# Antibody Fv variants against a Streptomyces DUF6086 family protein

The target was a DUF6086 family protein from Streptomyces, possibly one domain of it.

Target sequence: MSYTFDIGDDTLWGPVDSVARIFLGTVRTLSEEYRVPSGVGDDLMGMVEIDPAEFAGFVQRVLAERASSLHPYKDMLLDGVLPILIALADRGRMGVTGRTPEEHAYLEGVRARKLPMLAPGD

Starting Fv, with each chain numbered sequentially: VH: EVQLVQSGAEVKKPGESLKISCKGSGYTFTKLFIGWVRQMPGKGLEWMGIIYINNSNTRYSPSFQGQVTISADKSITTAYLQWSSLKASDTAMYYCARIEHKPKSLGLHWGQGTLVTVSS VL: DIVMTQTPLSSPVTLGQPASISCRSSQSVVSIFGRNKLYWLQQRPGQPPRLLIYEASKRFSGVPDRFSGSGAGTDFTLKISRVEAEDVGVYYCMQFLNDQATFGGGTKVEIK

Predicted starting complex, target first:
Amino acid sequence: MSYTFDIGDDTLWGPVDSVARIFLGTVRTLSEEYRVPSGVGDDLMGMVEIDPAEFAGFVQRVLAERASSLHPYKDMLLDGVLPILIALADRGRMGVTGRTPEEHAYLEGVRARKLPMLAPGD
Amino acid sequence: EVQLVQSGAEVKKPGESLKISCKGSGYTFTKLFIGWVRQMPGKGLEWMGIIYINNSNTRYSPSFQGQVTISADKSITTAYLQWSSLKASDTAMYYCARIEHKPKSLGLHWGQGTLVTVSS
Amino acid sequence: DIVMTQTPLSSPVTLGQPASISCRSSQSVVSIFGRNKLYWLQQRPGQPPRLLIYEASKRFSGVPDRFSGSGAGTDFTLKISRVEAEDVGVYYCMQFLNDQATFGGGTKVEIK
Repeated sequence: MSYTFDIGDDTLWGPVDSVARIFLGTVRTLSEEYRVPSGVGDDLMGMVEIDPAEFAGFVQRVLAERASSLHPYKDMLLDGVLPILIALADRGRMGVTGRTPEEHAYLEGVRARKLPMLAPGD
Repeated sequence: EVQLVQSGAEVKKPGESLKISCKGSGYTFTKLFIGWVRQMPGKGLEWMGIIYINNSNTRYSPSFQGQVTISADKSITTAYLQWSSLKASDTAMYYCARIEHKPKSLGLHWGQGTLVTVSS
Repeated sequence: DIVMTQTPLSSPVTLGQPASISCRSSQSVVSIFGRNKLYWLQQRPGQPPRLLIYEASKRFSGVPDRFSGSGAGTDFTLKISRVEAEDVGVYYCMQFLNDQATFGGGTKVEIK
């Protein structure tokens, strides 16, 4: 079974179940840690609705944390999910931007990777 | 003002087949989830299952798996509940409910009910 | 197979007085995102159910503020602060975790 991550009729990502569960757990943990809403809801029949305004804000918050970090192990943990968050925000045209040179460099690096696994899994 | 309209009451004999309907109307939905609930006379509510109309993906309650068929016709935004051979114990009120799933909330919108009476 | 146990079975109340209904689940109804997938429904005589409370404590649109929900995990409460004649009916808790709903047995609220 797989999940879909959707904005209305638009599916942004269709990962397999194990990837989706790890992603959802990680998003919840970051949302709680930084006290910002993620915009990512519970699934219904494997379909997860994303609130684009909240999700964009969430991605911006995590990006700011990563770009300003001086903690190598925190960086490793955040690097595990932040590229996926950025790719989803880009697929949804949510307008995530860099507000510092460090944020801009991070975004540029992620966008250059062109993560193909974020396409719908048809 | 009713968001779901269910088919009319039915009087049947044991062994007969039956298909009742639940039609969504009066809006443009991108995703439509319909749940079915049984209420036997004088009893509480029992969950039967859910269908995503757009692709007919269905989840049955374990108690109703193999006992009924839940199906849909997305071209007319309609879900169905079907028996191949009715029993007297199928006598009940049957409700459909639209599950409105949003990122931070869930709405439930109920049909008016279909009374099914099965007697010899 | 989450069992919902609801008490009391019947709650006769005097008009204008409070009512309190308890619901306990056999296991946690908390989603992966930490949301209580617990709902309260009202069924007036001869009518379909209607949603009162979602996610344990949030009032659904159009529900009067005399209805409030509380609790988390496995123990939940619905309160009606001042019962009115239109509040007569049967109240159900419902959990909806993992695409499977189960209902409590119902609590009949009636005016004595």

All structures and changes in binding described here were computed, and none was measured.

## Candidate 1: VH P103S + VL R35M

VH P103, in CDR-H3, rested against target E49, I50 and D51, while VL R35, in CDR-L1, formed a salt bridge with target D42. Predicted affinity fell sharply, so the starting Fv remained the working design. Serine only grazed the target, and methionine met D42 without a compensating charge. Either loss could have been responsible.

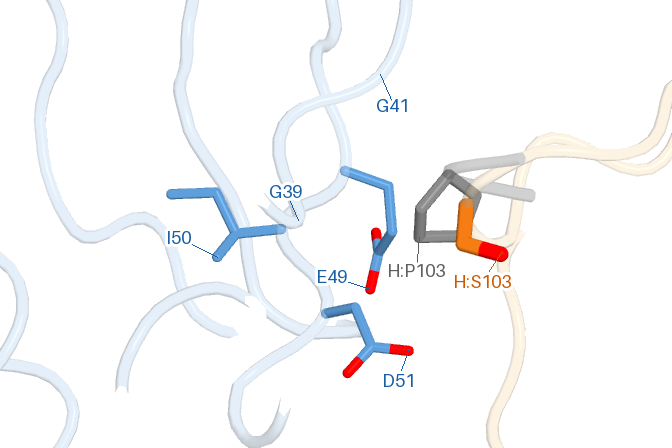
VH P103S beside target E49, I50 and D51, with the old side chain gray, the new one orange and target residues blue. Dashes in these pictures mark polar contacts in a single prediction; the text counts only contacts that most of the models share.

## Candidate 2: VH R59P + VH K104R

VH R59, in CDR-H2, brushed target M1 and M45, and VH K104, in CDR-H3, formed a salt bridge with target E54. Predicted binding was essentially unchanged, and neither mutation was kept. Proline lay against M45, while arginine paired with both target D51 and E54, without evident net benefit.

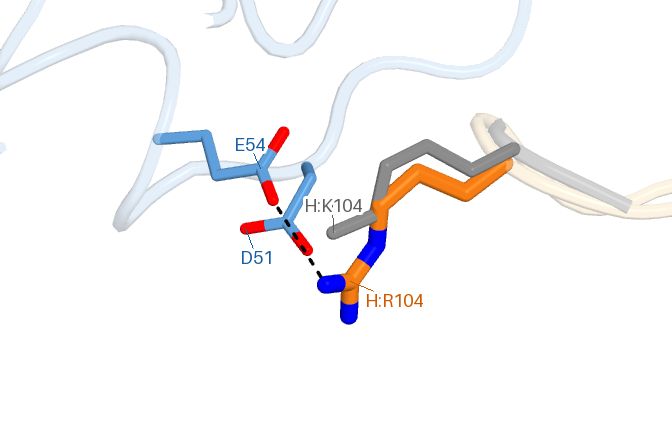
VH K104R with target D51 and E54.

## Candidate 3: VH N57Y

VH N57, in CDR-H2, leaned on target M45. Tyrosine was predicted to be tolerated but was not adopted. It touched the same methionine, suggesting that the larger ring found little more to grip.

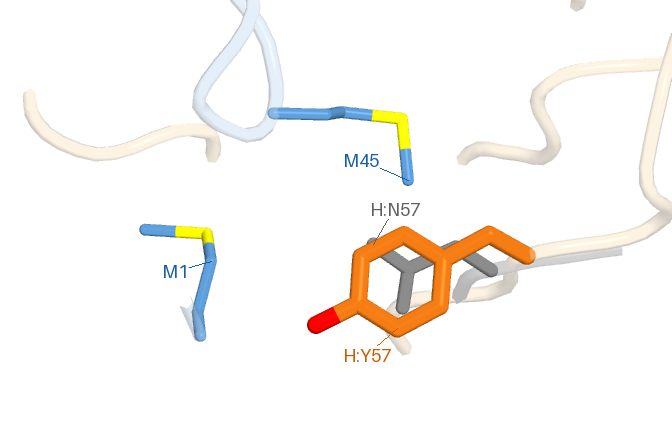
VH N57Y near target M1 and M45.

## Candidate 4: VL D99L

VL D99, in CDR-L3, touched target M45 and hydrogen-bonded to its backbone, despite lying near the like charge of target D43. Leucine was predicted to impair binding severely and was discarded. The complex could not be modelled reliably, leaving the new contacts unknown. A leucine side chain cannot hydrogen-bond, which probably cost more than removing the repulsion saved.

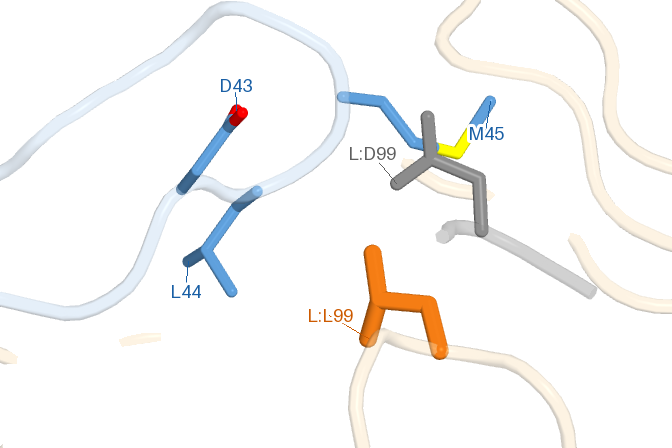
VL D99L with target D43, L44 and M45.

## Candidate 5: VH K31N + VL I32V

VH K31, in CDR-H1, formed salt bridges with target D6 and E49, and the backbone of VL I32, in CDR-L1, hydrogen-bonded to target R28. The candidate was predicted to bind worse and was dropped. Asparagine touched target G8 and hydrogen-bonded to E49, while valine hardly reached the target. New hydrogen bonds from VH Y52 and N54 to target D9 apparently could not offset the losses, which included both salt bridges.

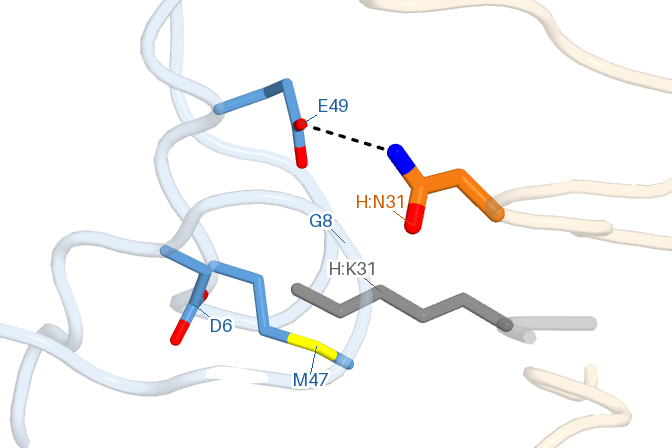
VH K31N among target D6, G8, M47 and E49.

## Candidate 6: VH T30G + VH K104Y

VH T30, in CDR-H1, skimmed target D9, and VH K104 paired with target E54. Predicted affinity held about level, and the working design stood. Glycine remained peripheral, while tyrosine hydrogen-bonded to E54 and the backbone of target G39, perhaps making up for the salt bridge.

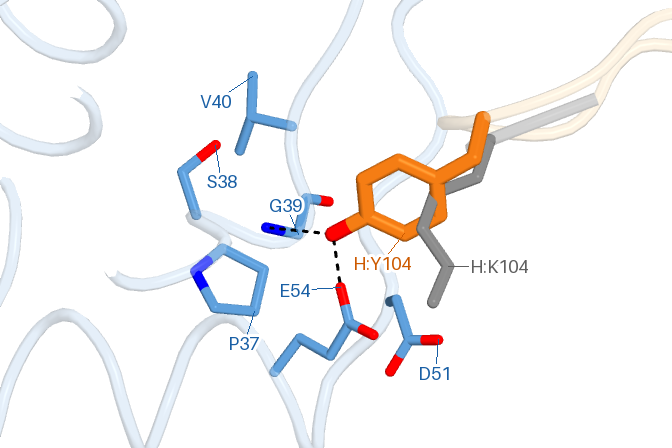
VH K104Y near target G39, D51 and E54.

## Candidate 7: VH T58A

VH T58, in CDR-H2, had only glancing contact with target M45. The mutation was predicted to be neutral and was not kept. Alanine made no lasting contact, although neighboring VH R59 settled against M45. The threonine probably contributed little.

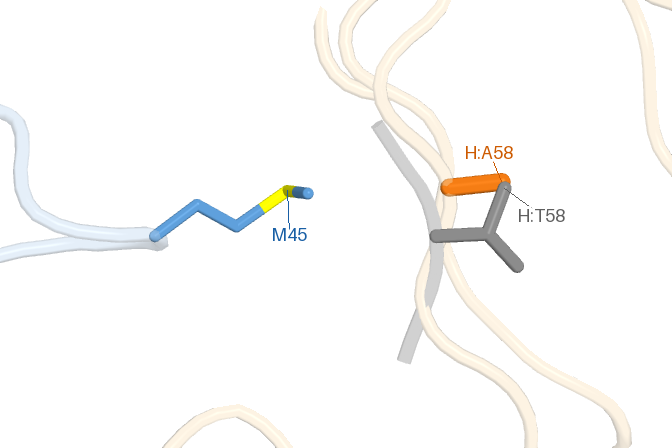
VH T58A beside target M45.

## Candidate 8: VH K104Y + VL F33Y

VH K104 paired with target E54, while VL F33, in CDR-L1, lay across target L24, R28, V40, G41 and D42. Predicted binding was about the same, so the pair was set aside. VH Y104 again hydrogen-bonded to E54, and VL Y33 gained hydrogen bonds to target S38 and D42. However, VL R35 and K37 lost their salt bridges to D42, possibly cancelling those gains.

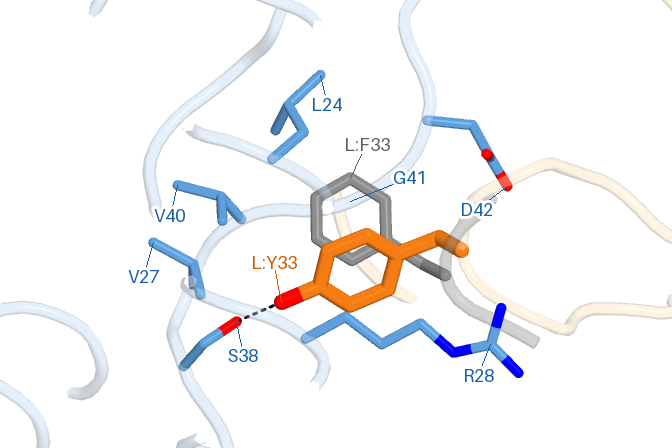
VL F33Y among target L24, R28, S38, V40 and D42.

## Candidate 9: VL I32R + VL F33E

VL I32 bonded through its backbone to target R28, and VL F33 spanned the target's helical L24 and R28 and its V40–D42 loop. Together the mutations were predicted to improve binding, and this became the working design. Arginine contacted target R21 and L24, despite sharing R21's charge, and glutamate touched L24 and D42. Elsewhere, VH I50, K102 and K104 gained contacts with target L44, E49 and D51, respectively. The local charges did not explain the gain, but removing the ring may have let the Fv settle differently.

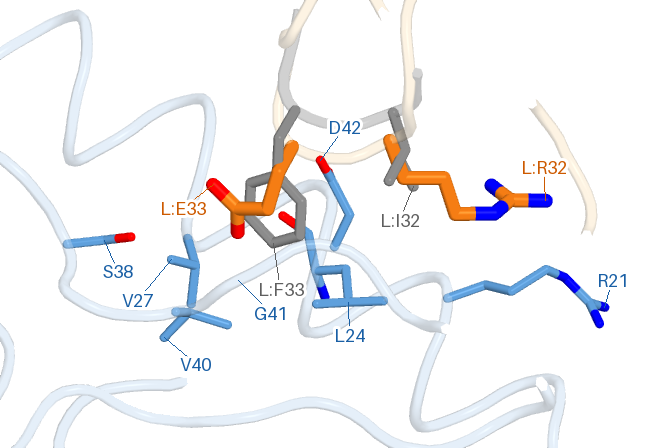
VL I32R + VL F33E with target R21, L24 and D42.

## Candidate 10: VH K102N + VH P103Y

In CDR-H3, VH K102 touched target E49, and VH P103 touched target G41, E49 and D51. This pair was predicted to be damaging and was rejected. Asparagine lost hold of the target, whereas tyrosine spread over target G39–G41 and hydrogen-bonded to target E54. Losing lysine's charge near E49, or proline's restraint on the loop, may have outweighed the added contacts.

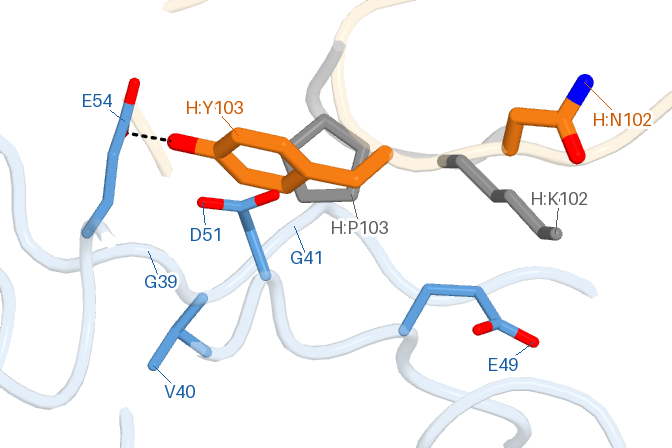
VH K102N + VH P103Y near target G39–G41, E49, D51 and E54.

## Candidate 11: VL R32I

VL R32 sat against target L24 and the positively charged target R21. With isoleucine restored, predicted affinity rose, and the mutation was carried forward. Isoleucine kept both contacts, presumably benefiting from the absence of repulsion. The working design now differed from the start only by VL F33E, pointing to that mutation as the useful half of candidate 9.

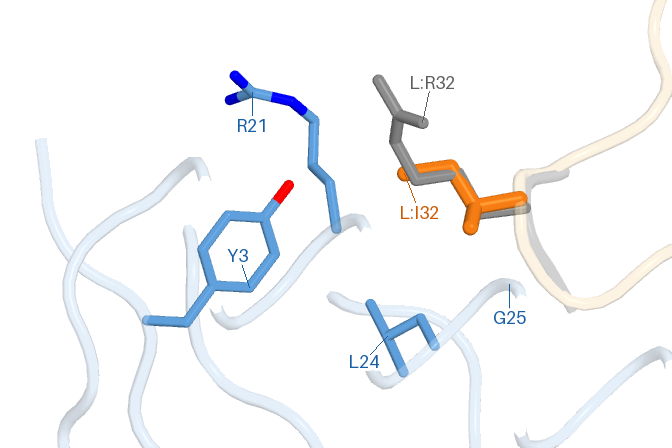
VL R32I with target Y3, R21, L24 and G25.

## Candidate 12: VH K102T + VL E33L

VH K102 contacted target E49, and VL E33 now rested only on target L24. The candidate was predicted to bind better and became the working design. Threonine scarcely reached E49, but leucine covered target L24, V40, G41 and D42, and VH H101 regained a hydrogen bond to the D42 backbone. Leucine plausibly suited this partly hydrophobic patch better than an acid near D42, although the two mutations were not tested separately.

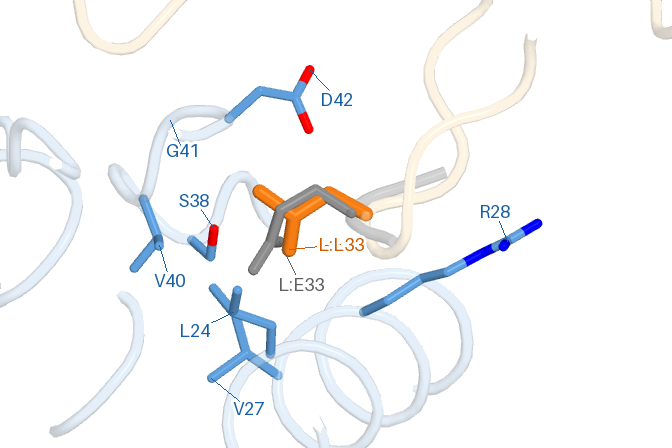
VL E33L among target L24, V40, G41 and D42.

## Candidate 13: VH Y52I

VH Y52, in CDR-H2, lay against target M47. Isoleucine left predicted binding roughly unchanged and was not retained. It reached both target M45 and M47, but VH F33 lost M47 and VH N57 lost M45, suggesting that the packing was merely redistributed.

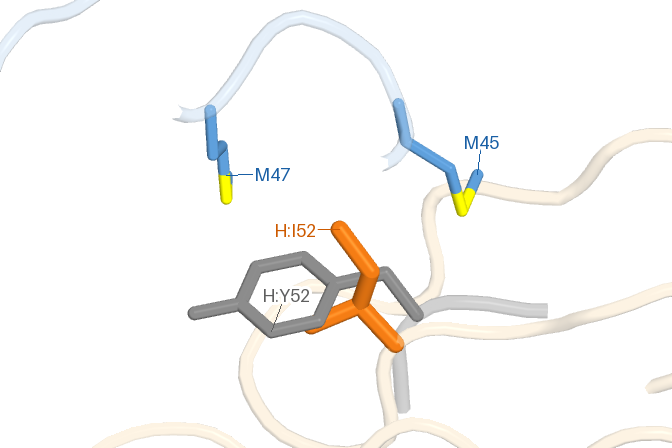
VH Y52I with target M45 and M47.

## Candidate 14: VH I50P + VL R35D

VH I50, in CDR-H2, contacted target L44 and M45, and VL R35 now hydrogen-bonded to the backbone of target V40. The pair was predicted to be tolerated, leaving the working design in place. Proline kept only M45, and aspartate sat against the like-charged target D42. These contacts did not explain the tolerance, though new ones from VH T102 and P103 may have compensated.

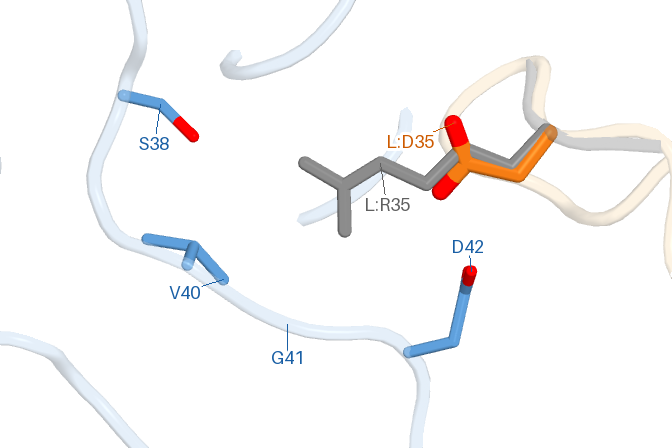
VL R35D near target S38, V40, G41 and D42.

## Candidate 15: VH I51Q + VL L33F

VH I51, in CDR-H2, only brushed target M45, while VL L33 covered target L24 and V40–D42. Predicted binding was greatly reduced, and both mutations were discarded. Glutamine remained marginal to the interface. Phenylalanine reached target R28 as well, but VL R35 lost its hydrogen bond to V40. The ring may have shifted CDR-L1, or glutamine may have disturbed packing within VH.

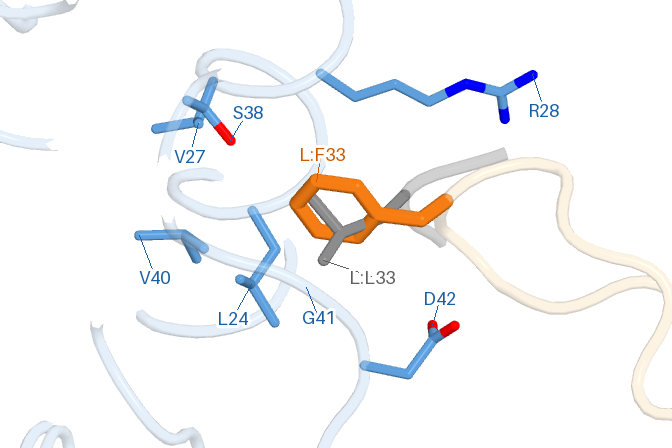
VL L33F among target L24, R28, V40, G41 and D42.

## Final design: VH K102T + VL F33L

Candidate 12 was the best of the series and was predicted to bind far better than the starting Fv, with a confidently modelled interface.

Final sequence: VH: EVQLVQSGAEVKKPGESLKISCKGSGYTFTKLFIGWVRQMPGKGLEWMGIIYINNSNTRYSPSFQGQVTISADKSITTAYLQWSSLKASDTAMYYCARIEHTPKSLGLHWGQGTLVTVSS VL: DIVMTQTPLSSPVTLGQPASISCRSSQSVVSILGRNKLYWLQQRPGQPPRLLIYEASKRFSGVPDRFSGSGAGTDFTLKISRVEAEDVGVYYCMQFLNDQATFGGGTKVEIK

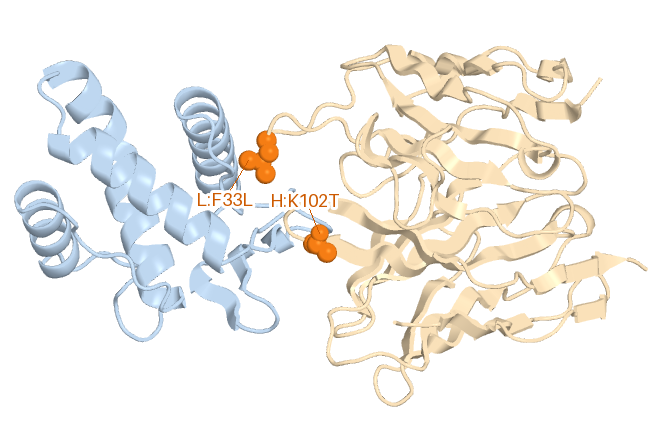
The final complex, with the target pale blue, the Fv pale orange and the VH K102T + VL F33L side chains as orange spheres.

## What the predictions favored

The modelled interface centered on the target's D42–M47 stretch. Its hydrophobic L44, M45 and M47 were covered mainly by aromatic and aliphatic side chains: VH F33, I50, Y52 and I99, and VL F96. Polar groups surrounded them, with VL D99 bonding to the M45 backbone and VL S31, VL K37 and VH H101 engaging D42. Positively charged VH K31 met target D6 and E49.

In CDR-L1, the predictions favored aliphatic residues: isoleucine at VL 32, against target R21 and L24, and leucine at VL 33, where even glutamate outranked phenylalanine. VH 104 accepted lysine, arginine or tyrosine, each able to bond to target E54, and the substitutions at VH 52, 57 and 58 made little difference.

The predictions argued most directly against leucine in place of the hydrogen-bonding VL D99, and against arginine at VL 32 beside target R21. They also favored keeping VH K31, I51 and P103, though that evidence came only from paired mutations.